The target is a type II toxin-antitoxin system RelE/ParE family toxin from Bacillota.

Target sequence: MYNVIVPSKVSLEIITELDFWSQKNESFTEKVAVEIDFHLTQTLKYNPGFGAMKAKTANLYYYLIQKRFKLVFEVDELNKQVIVHYFFNTRKAISEYI

Starting minibinder sequence: MKKKKDPDKMFKFAYRLAFLAKIIIRNQDDDEDVEEVIEAATKALRRIVKKVDKSKGGKGAKESEKSVKEAIKELEEARKQ

Predicted starting complex, target first:
Amino acid sequence: MYNVIVPSKVSLEIITELDFWSQKNESFTEKVAVEIDFHLTQTLKYNPGFGAMKAKTANLYYYLIQKRFKLVFEVDELNKQVIVHYFFNTRKAISEYI
Amino acid sequence: MKKKKDPDKMFKFAYRLAFLAKIIIRNQDDDEDVEEVIEAATKALRRIVKKVDKSKGGKGAKESEKSVKEAIKELEEARKQ
Repeated sequence: MYNVIVPSKVSLEIITELDFWSQKNESFTEKVAVEIDFHLTQTLKYNPGFGAMKAKTANLYYYLIQKRFKLVFEVDELNKQVIVHYFFNTRKAISEYI
Repeated sequence: MKKKKDPDKMFKFAYRLAFLAKIIIRNQDDDEDVEEVIEAATKALRRIVKKVDKSKGGKGAKESEKSVKEAIKELEEARKQ
């Protein structure tokens, strides 16, 4: 079992995106929220990286959520923790944060 | 085509957002950042409650609204700690 760490910056990105999309499409937004909840309480906690995609950056993986968002994380096996590094909209973040 | 806003769906999302916010806060390392997250989540939840109050949904909507208001209270109490 892993300790899942969600830094405040990522937490704000998640809440901000969900708040924004809830005003446009509640059904889509609920599906996104359900998938995030599942990753934070189940996938990342008990089996991090299962079914995840490998990012180009070494040691980073991501889950694609609703074909729109990436939840990017790192698994620290030494400390048995998962660190969530990014949450972003792949279609609107073309310039990316890097 | 999508349908107009459904109060029950809005409150289900609000309840899930409140639950997700509590999980996120439990998993943070930085107290200063925790307050910012709580503020953002509370603002989002209050906006949803305000919208539903205007629509006056059915019985399920009233029970869900009570649950969302209770979740807002819990988030605000977490800020004081």

Every structure and every effect on binding described here comes from a computer prediction, and none has been measured.

## Candidate 1: positions 13, 16 and 44

Q: With F13->Q, R16->W and A44->N, is the binder predicted to hold the target more tightly or more loosely than the starting design?

A: More loosely, and the model cannot place it reliably. In the starting binder's first helix, F13 rests against target L18, S22 and T29, while R16 lies over target A33 and V34 and forms a salt bridge with D37. A44, in the second helix, sits against target D19. Lost hydrophobic contact, lost charge or crowding could each be responsible, so the starting design stays.

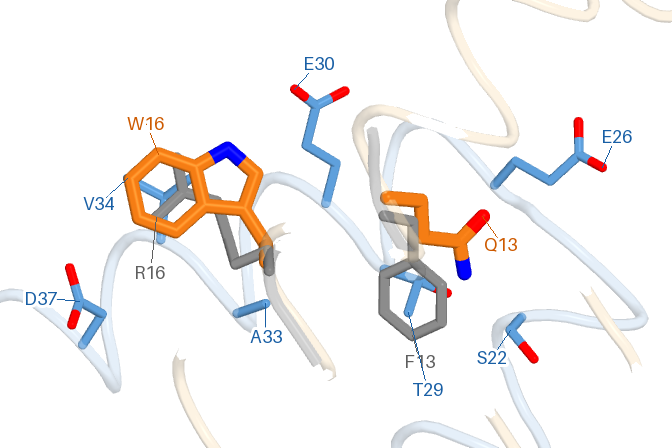
F13->Q and R16->W near target S22, T29, A33 and D37, with old side chains in gray, new ones in orange and target residues in blue. The close-ups each come from a single predicted structure, whose polar contacts are dashed; a bond that most other predictions lack is treated as absent in the text.

## Candidate 2: positions 5, 16 and 19

Q: Is a variant with K5->E, R16->G and F19->G expected to bind less well than the best design so far?

A: Yes, less well. Binder R16 and F19 both meet target D37, and neither glycine keeps a steady contact. The loop residue K5 has no lasting partner, whereas E5 brings a negative charge up to target E26. Glycine also tends to destabilize helices. Any of these could contribute, and none of the replacements is kept.

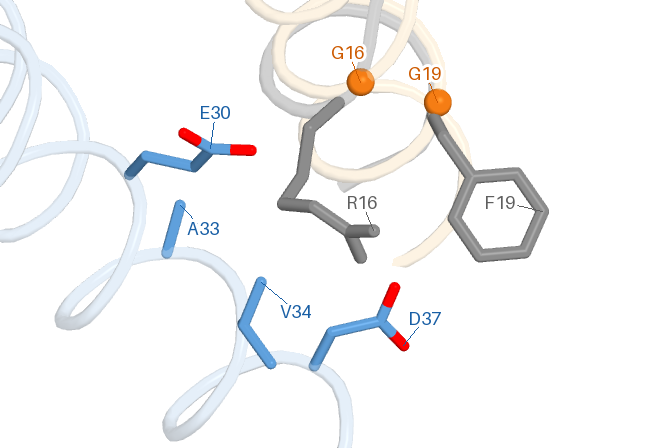
R16->G and F19->G beside target E30, A33, V34 and D37.

## Candidate 3: position 44

Q: Imagine a binder that differs from the best design so far only by A44->K. How would its predicted affinity compare?

A: It is far lower, with no dependable bound structure. Binder A44 faces target D19, so lysine might seem to offer a salt bridge. The likelier reading is that the helices come too close here for a long side chain. Alanine stays.

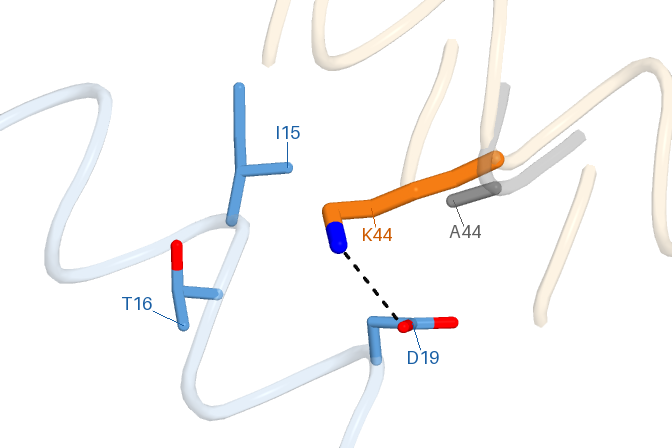
A44->K next to target I15, T16 and D19.

## Candidate 4: position 47

Q: Does R47->K hurt predicted binding?

A: No, it is essentially unchanged. R47, in the binder's second helix, makes a salt bridge with target D19, hydrogen bonds to S22 and touches Q23. Lysine retains only the bridge, while binder K51 picks up a hydrogen bond to target Q23. Either positive side chain seems to serve, and the starting design remains the reference.

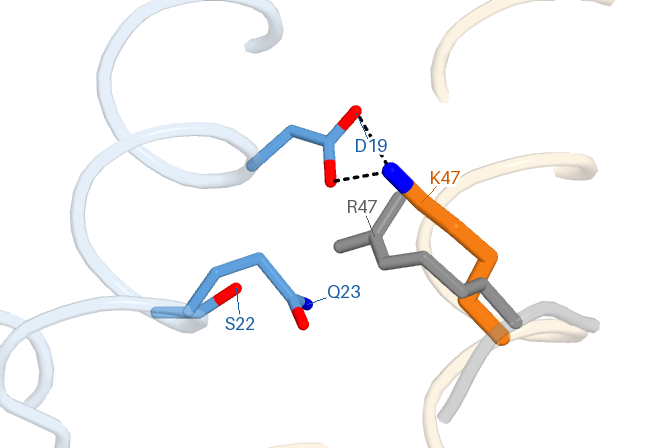
R47->K with target D19, S22 and Q23.

## Candidate 5: position 16

Q: Is the R16->E version predicted to be a better binder than the best design so far?

A: No, a poorer one. Glutamate still lies over target A33 and V34, but the salt bridge to target D37 gives way to neighboring negative charges. Repulsion is the probable cost, and the replacement is dropped.

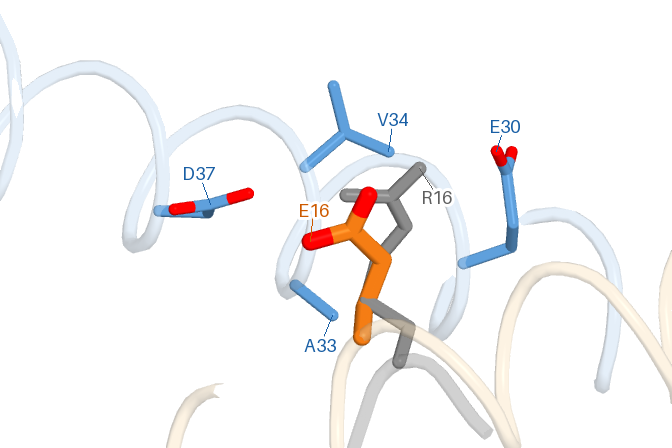
R16->E facing target E30, A33, V34 and D37.

## Candidate 6: position 13

Q: Relative to the best design so far, is F13->L modelled as a tighter or a looser binder?

A: Tighter. Leucine gives up phenylalanine's contact with target L18, keeps S22 and T29, and adds E26 and E30. A smaller, more flexible hydrophobic group may fit this stretch better. Farther away, binder E32 now meets target P7 and hydrogen bonds to the backbone of S8, although binder Q28 and R47 lose hydrogen bonds. This becomes the best design so far.

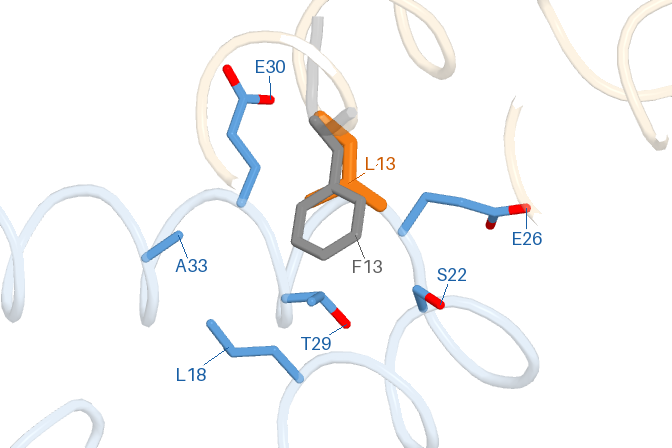
F13->L among target L18, S22, E26, T29 and E30.

## Candidate 7: position 13

Q: Is the L13->K variant expected to bind less well than the best design so far?

A: Yes, far less well, and its placement becomes uncertain. Target E26 and E30 border binder L13, but nearby acids do not guarantee a home for lysine. Its charge may end up partly buried against target S22 and T29, where leucine fits without that penalty. L13 stays.

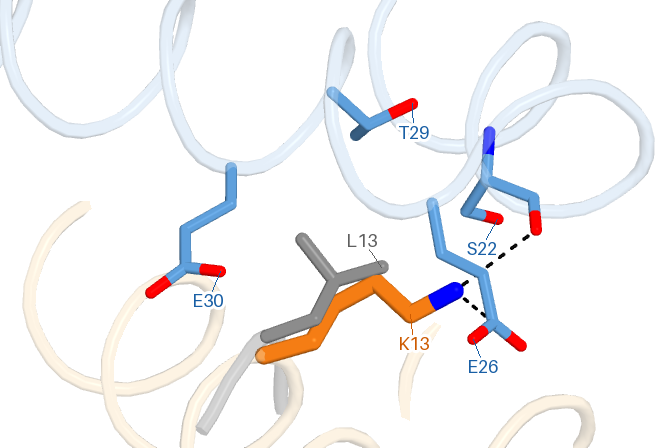
L13->K surrounded by target S22, E26, T29 and E30.

## Candidate 8: position 20

Q: Suppose the only change to the best design so far is L20->K. What happens to computed affinity?

A: It falls sharply, and no convincing complex emerges. L20, in the binder's first helix, nestles against target I36 and D37. Pairing with the aspartate apparently cannot make up for putting a charge into a hydrophobic contact, so leucine is retained.

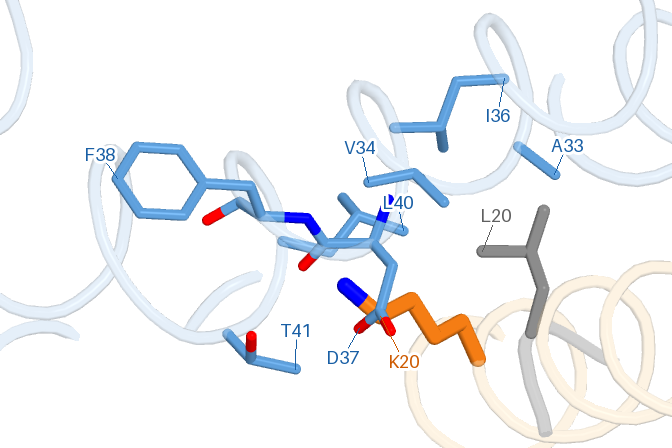
L20->K, laid onto the earlier design's pose, near target A33, I36, D37 and L40.

## Candidate 9: position 47

Q: With L13 now in the binder, does R47->K harm predicted binding?

A: No, it stays about level. Lysine preserves the salt bridge with target D19 and lets go of Q23. Elsewhere, binder Q28 gains hydrogen bonds to target V6, S8 and S11, a reminder that extra hydrogen bonds in a model need not improve the outcome. R47 remains.

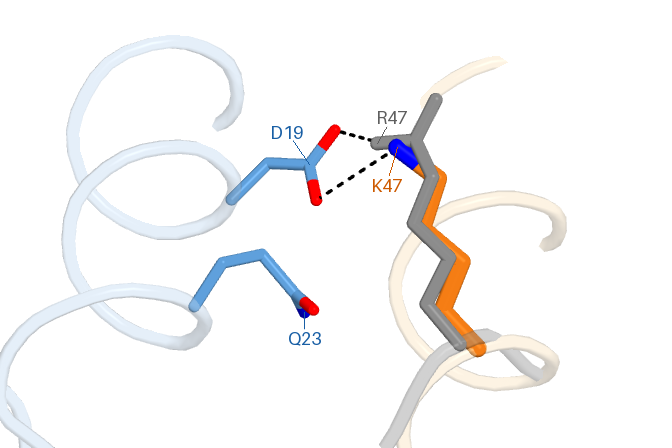
R47->K alongside target D19 and Q23.

## Candidate 10: positions 37, 40 and 47

Q: Do V37->S, A40->M and R47->K together give a better predicted binder than the best design so far?

A: No, a poorer one. All three lie in the binder's second helix. V37 fits against target S8, S11 and L12, whereas serine only grazes that surface. M40 makes firmer contact with target L12 than alanine does, K47 keeps the bridge to D19, and binder E32 loses target P7 and S8. Since R47->K alone is neutral, suspicion falls on the other two, which this candidate cannot separate. None is kept.

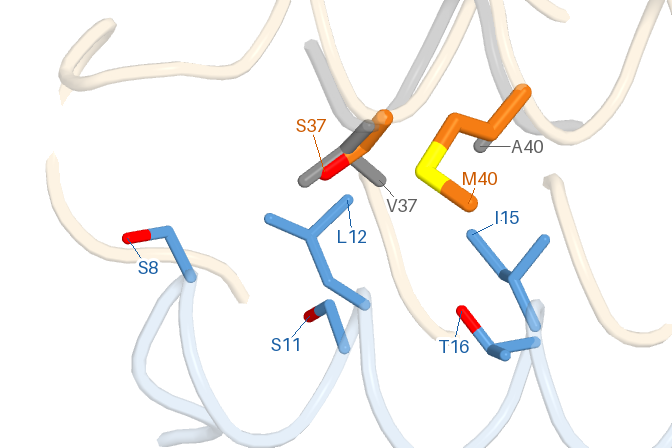
V37->S and A40->M opposite target S8, S11, L12 and I15.

## Candidate 11: position 41

Q: Does A41->R make the modelled binding tighter or looser than in the best design so far?

A: Much looser, with no trustworthy docking position. A41, in the binder's second helix, only brushes target I15. Light contact need not mean spare room, and arginine probably forces bulk and charge into a narrow hydrophobic space. Alanine stays.

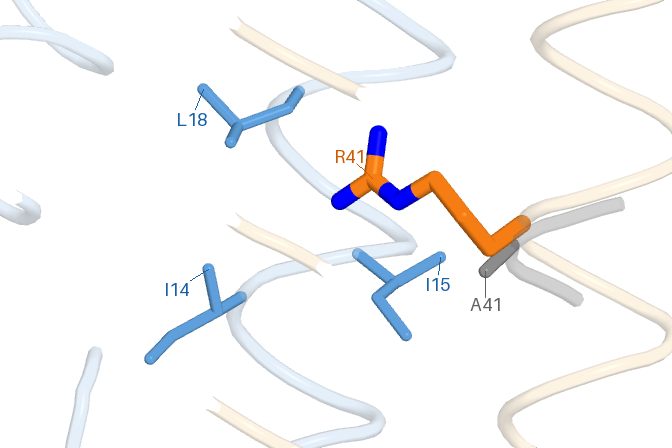
A41->R near target I14, I15 and L18.

## Candidate 12: position 10

Q: Is the M10->L variant predicted to bind less well than the best design so far?

A: No, about as well. Methionine and leucine both lean on target E26 from the binder's first helix. These similarly sized nonpolar side chains appear interchangeable here, and M10 is left in place.

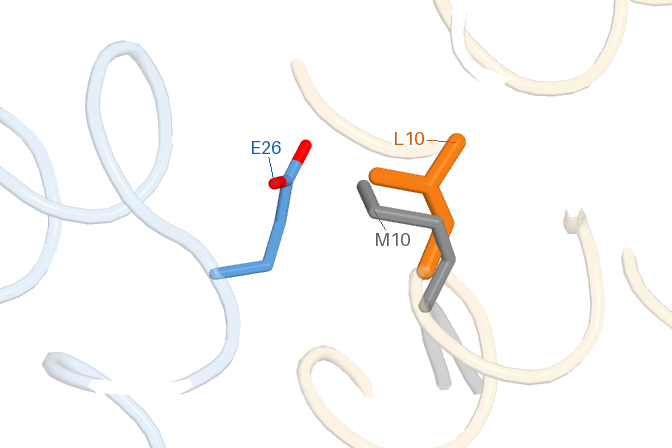
M10->L beside target E26.

## Candidate 13: position 33

Q: Picture the best design so far with just D33->T. How does its expected affinity compare?

A: It is far lower, and the model finds no reliable arrangement. Binder D33 makes only glancing contact with target S8, so its contacts do not explain the drop. It sits in the loop before the second helix, and aspartate may help shape that turn. D33 is retained.

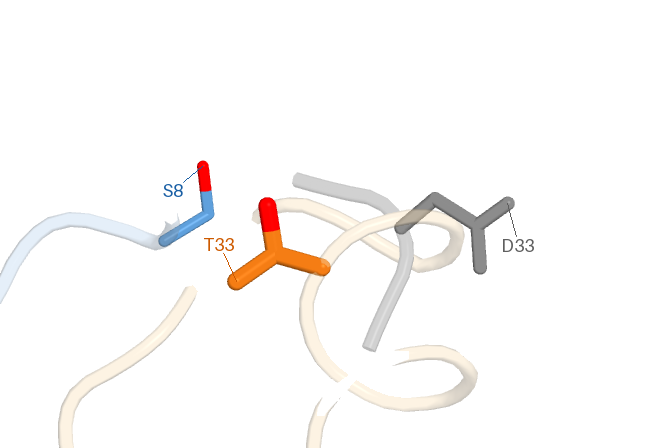
D33->T next to target S8.

## Candidate 14: position 17

Q: Does L17->D hurt binding in the prediction?

A: Yes, severely, leaving the bound position unresolved. L17, in the binder's first helix, meets target L18 in a classic hydrophobic pairing. Aspartate would have to shed water there with no evident partner for its charge. The replacement is discarded.

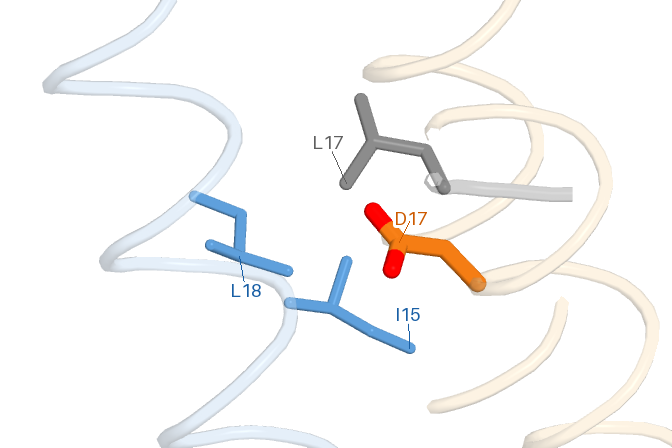
L17->D facing target I15 and L18.

## Candidate 15: positions 13, 17 and 23

Q: Is a version with L13->T, L17->V and I23->N predicted to outperform the best design so far?

A: No, they are on par. Binder T13 covers less of the target than leucine, but keeps T29 and hydrogen bonds to the backbone of E26. V17 still meets target L18. Binder position 23 trades contact with target L40 and T41 for a hydrogen bond to D37, while binder R16 loses its salt bridge to that residue. Gains and losses may cancel, and the set is not adopted.

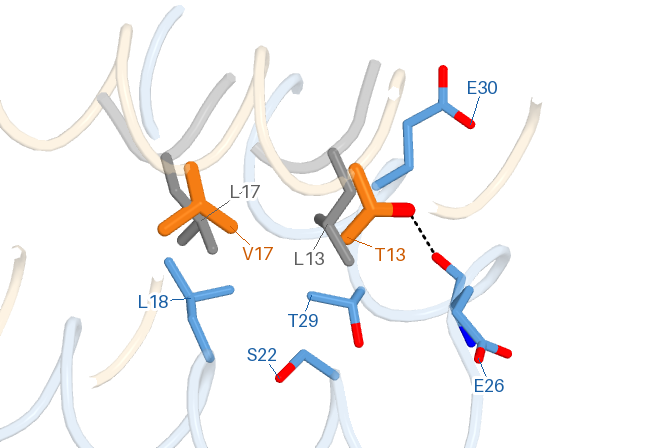
L13->T and L17->V with target L18, E26 and T29.

## Candidate 16: position 24

Q: Compared with the best design so far, is I24->L a tighter or a looser binder in the model?

A: Tighter. Late in the binder's first helix, isoleucine touches target S11 and I14. Leucine keeps both and also reaches I15. Branching farther from the backbone probably lets it fill this largely hydrophobic patch more fully, and leucine also suits helices well. It joins L13 in the best design so far.

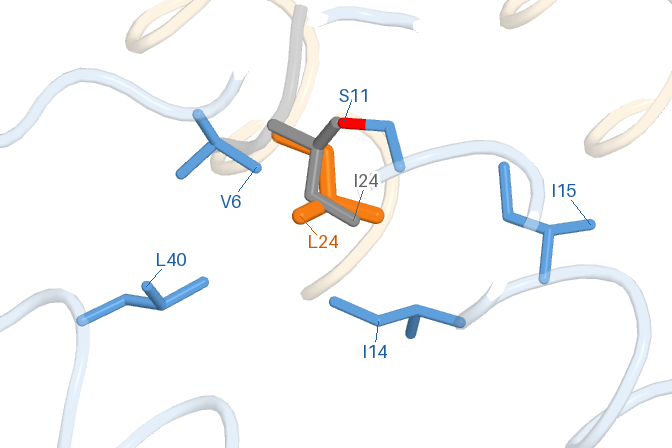
I24->L among target S11, I14 and I15.

## Candidate 17: positions 23, 48 and 78

Q: Is a variant carrying I23->T, I48->L and A78->L expected to bind less well than the best design so far?

A: No, it is predicted to bind better. Binder T23 keeps contact with target L40, gives up T41 and hydrogen bonds to D37, which binder L20 now touches too. L48 only skims target S22, where isoleucine rests more firmly. Position 78, in the binder's third helix, has no steady target contact either way. Threonine's mix of polar and nonpolar character is a plausible explanation, but no variant isolates it. All three are carried forward.

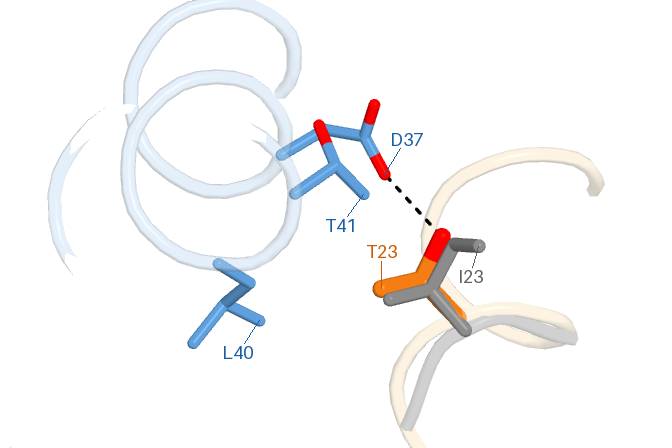
I23->T beside target D37, L40 and T41.

## Candidate 18: position 20

Q: If L20->R is the only change to the best design so far, how does predicted affinity compare?

A: It is far lower, and the binder has no well-defined place on the target. Binder L20 lies against target A33, I36 and D37. Arginine fares as lysine did, suggesting that this spot needs a hydrophobic side chain despite the neighboring acid. L20 stays.

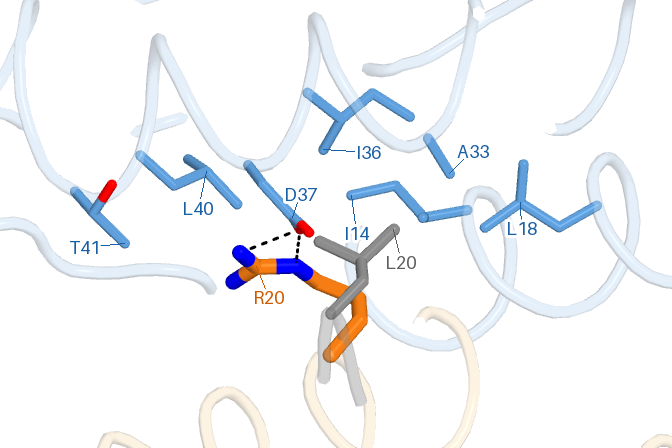
L20->R near target A33, I36, D37 and L40.

## Candidate 19: position 16

Q: Does R16->A weaken predicted binding?

A: No, it is essentially unchanged. In the best design so far, binder R16 lies along target E30 and V34 and no longer bridges to D37. Alanine makes only faint contact, at little apparent cost. This suggests that the earlier glutamate suffered more from adding a negative charge than from removing arginine, although the backgrounds differ. R16 is kept.

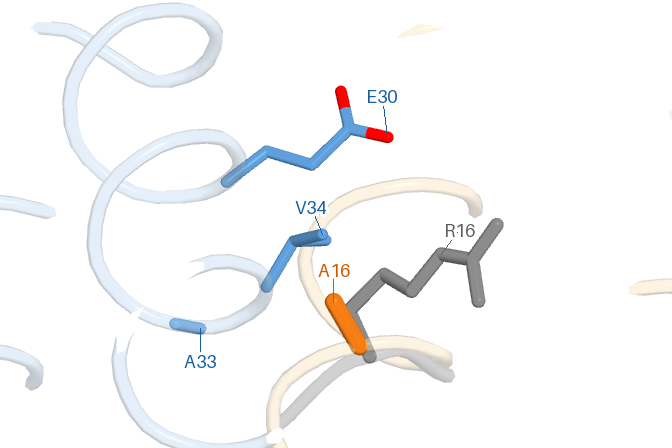
R16->A opposite target E30, A33 and V34.

## The resulting design

The best design overall is candidate 17, which differs from the start by F13->L, I23->T, I24->L, I48->L and A78->L. It is predicted to bind far better than the starting design, with a confidently modelled interface.

Final sequence: MKKKKDPDKMFKLAYRLAFLAKTLIRNQDDDEDVEEVIEAATKALRRLVKKVDKSKGGKGAKESEKSVKEAIKELEELRKQ

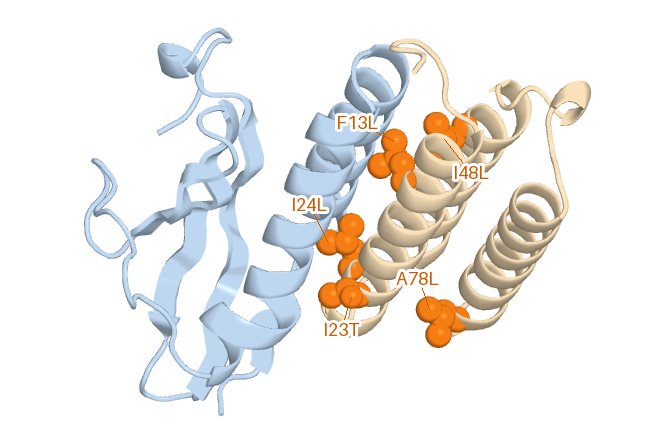
The whole final complex, with the target in pale blue, the binder in pale orange and side chains that differ from the start as orange spheres.

## What this target wants

The predictions favor a hydrophobic stripe along the binder's first helix: L13 against target S22 and T29, L17 against L18, L20 against A33 and I36, and L24 against S11, I14 and I15. Leucine suits all four, though T13 and V17 are tolerated in one combination. On the second helix, the predictions favor keeping V37 against target L12, and small side chains at binder positions 41 and 44.

Polar groups fit around that stripe. Binder position 47 can pair with target D19 through arginine or lysine, and T23 offers a hydrogen bond to target D37. In the final model, binder N27 and E32 also hydrogen bond to the target's V4 to S8 stretch. Binder D33 is worth preserving despite its slight contact, while positions 10 and 16 allow some freedom.

The predictions disfavor charge at binder positions 13, 17 and 20, long basic side chains at 41 and 44, and an acid at 16. A nearby target aspartate or glutamate is not reason enough to put a positive charge into a closely fitting spot.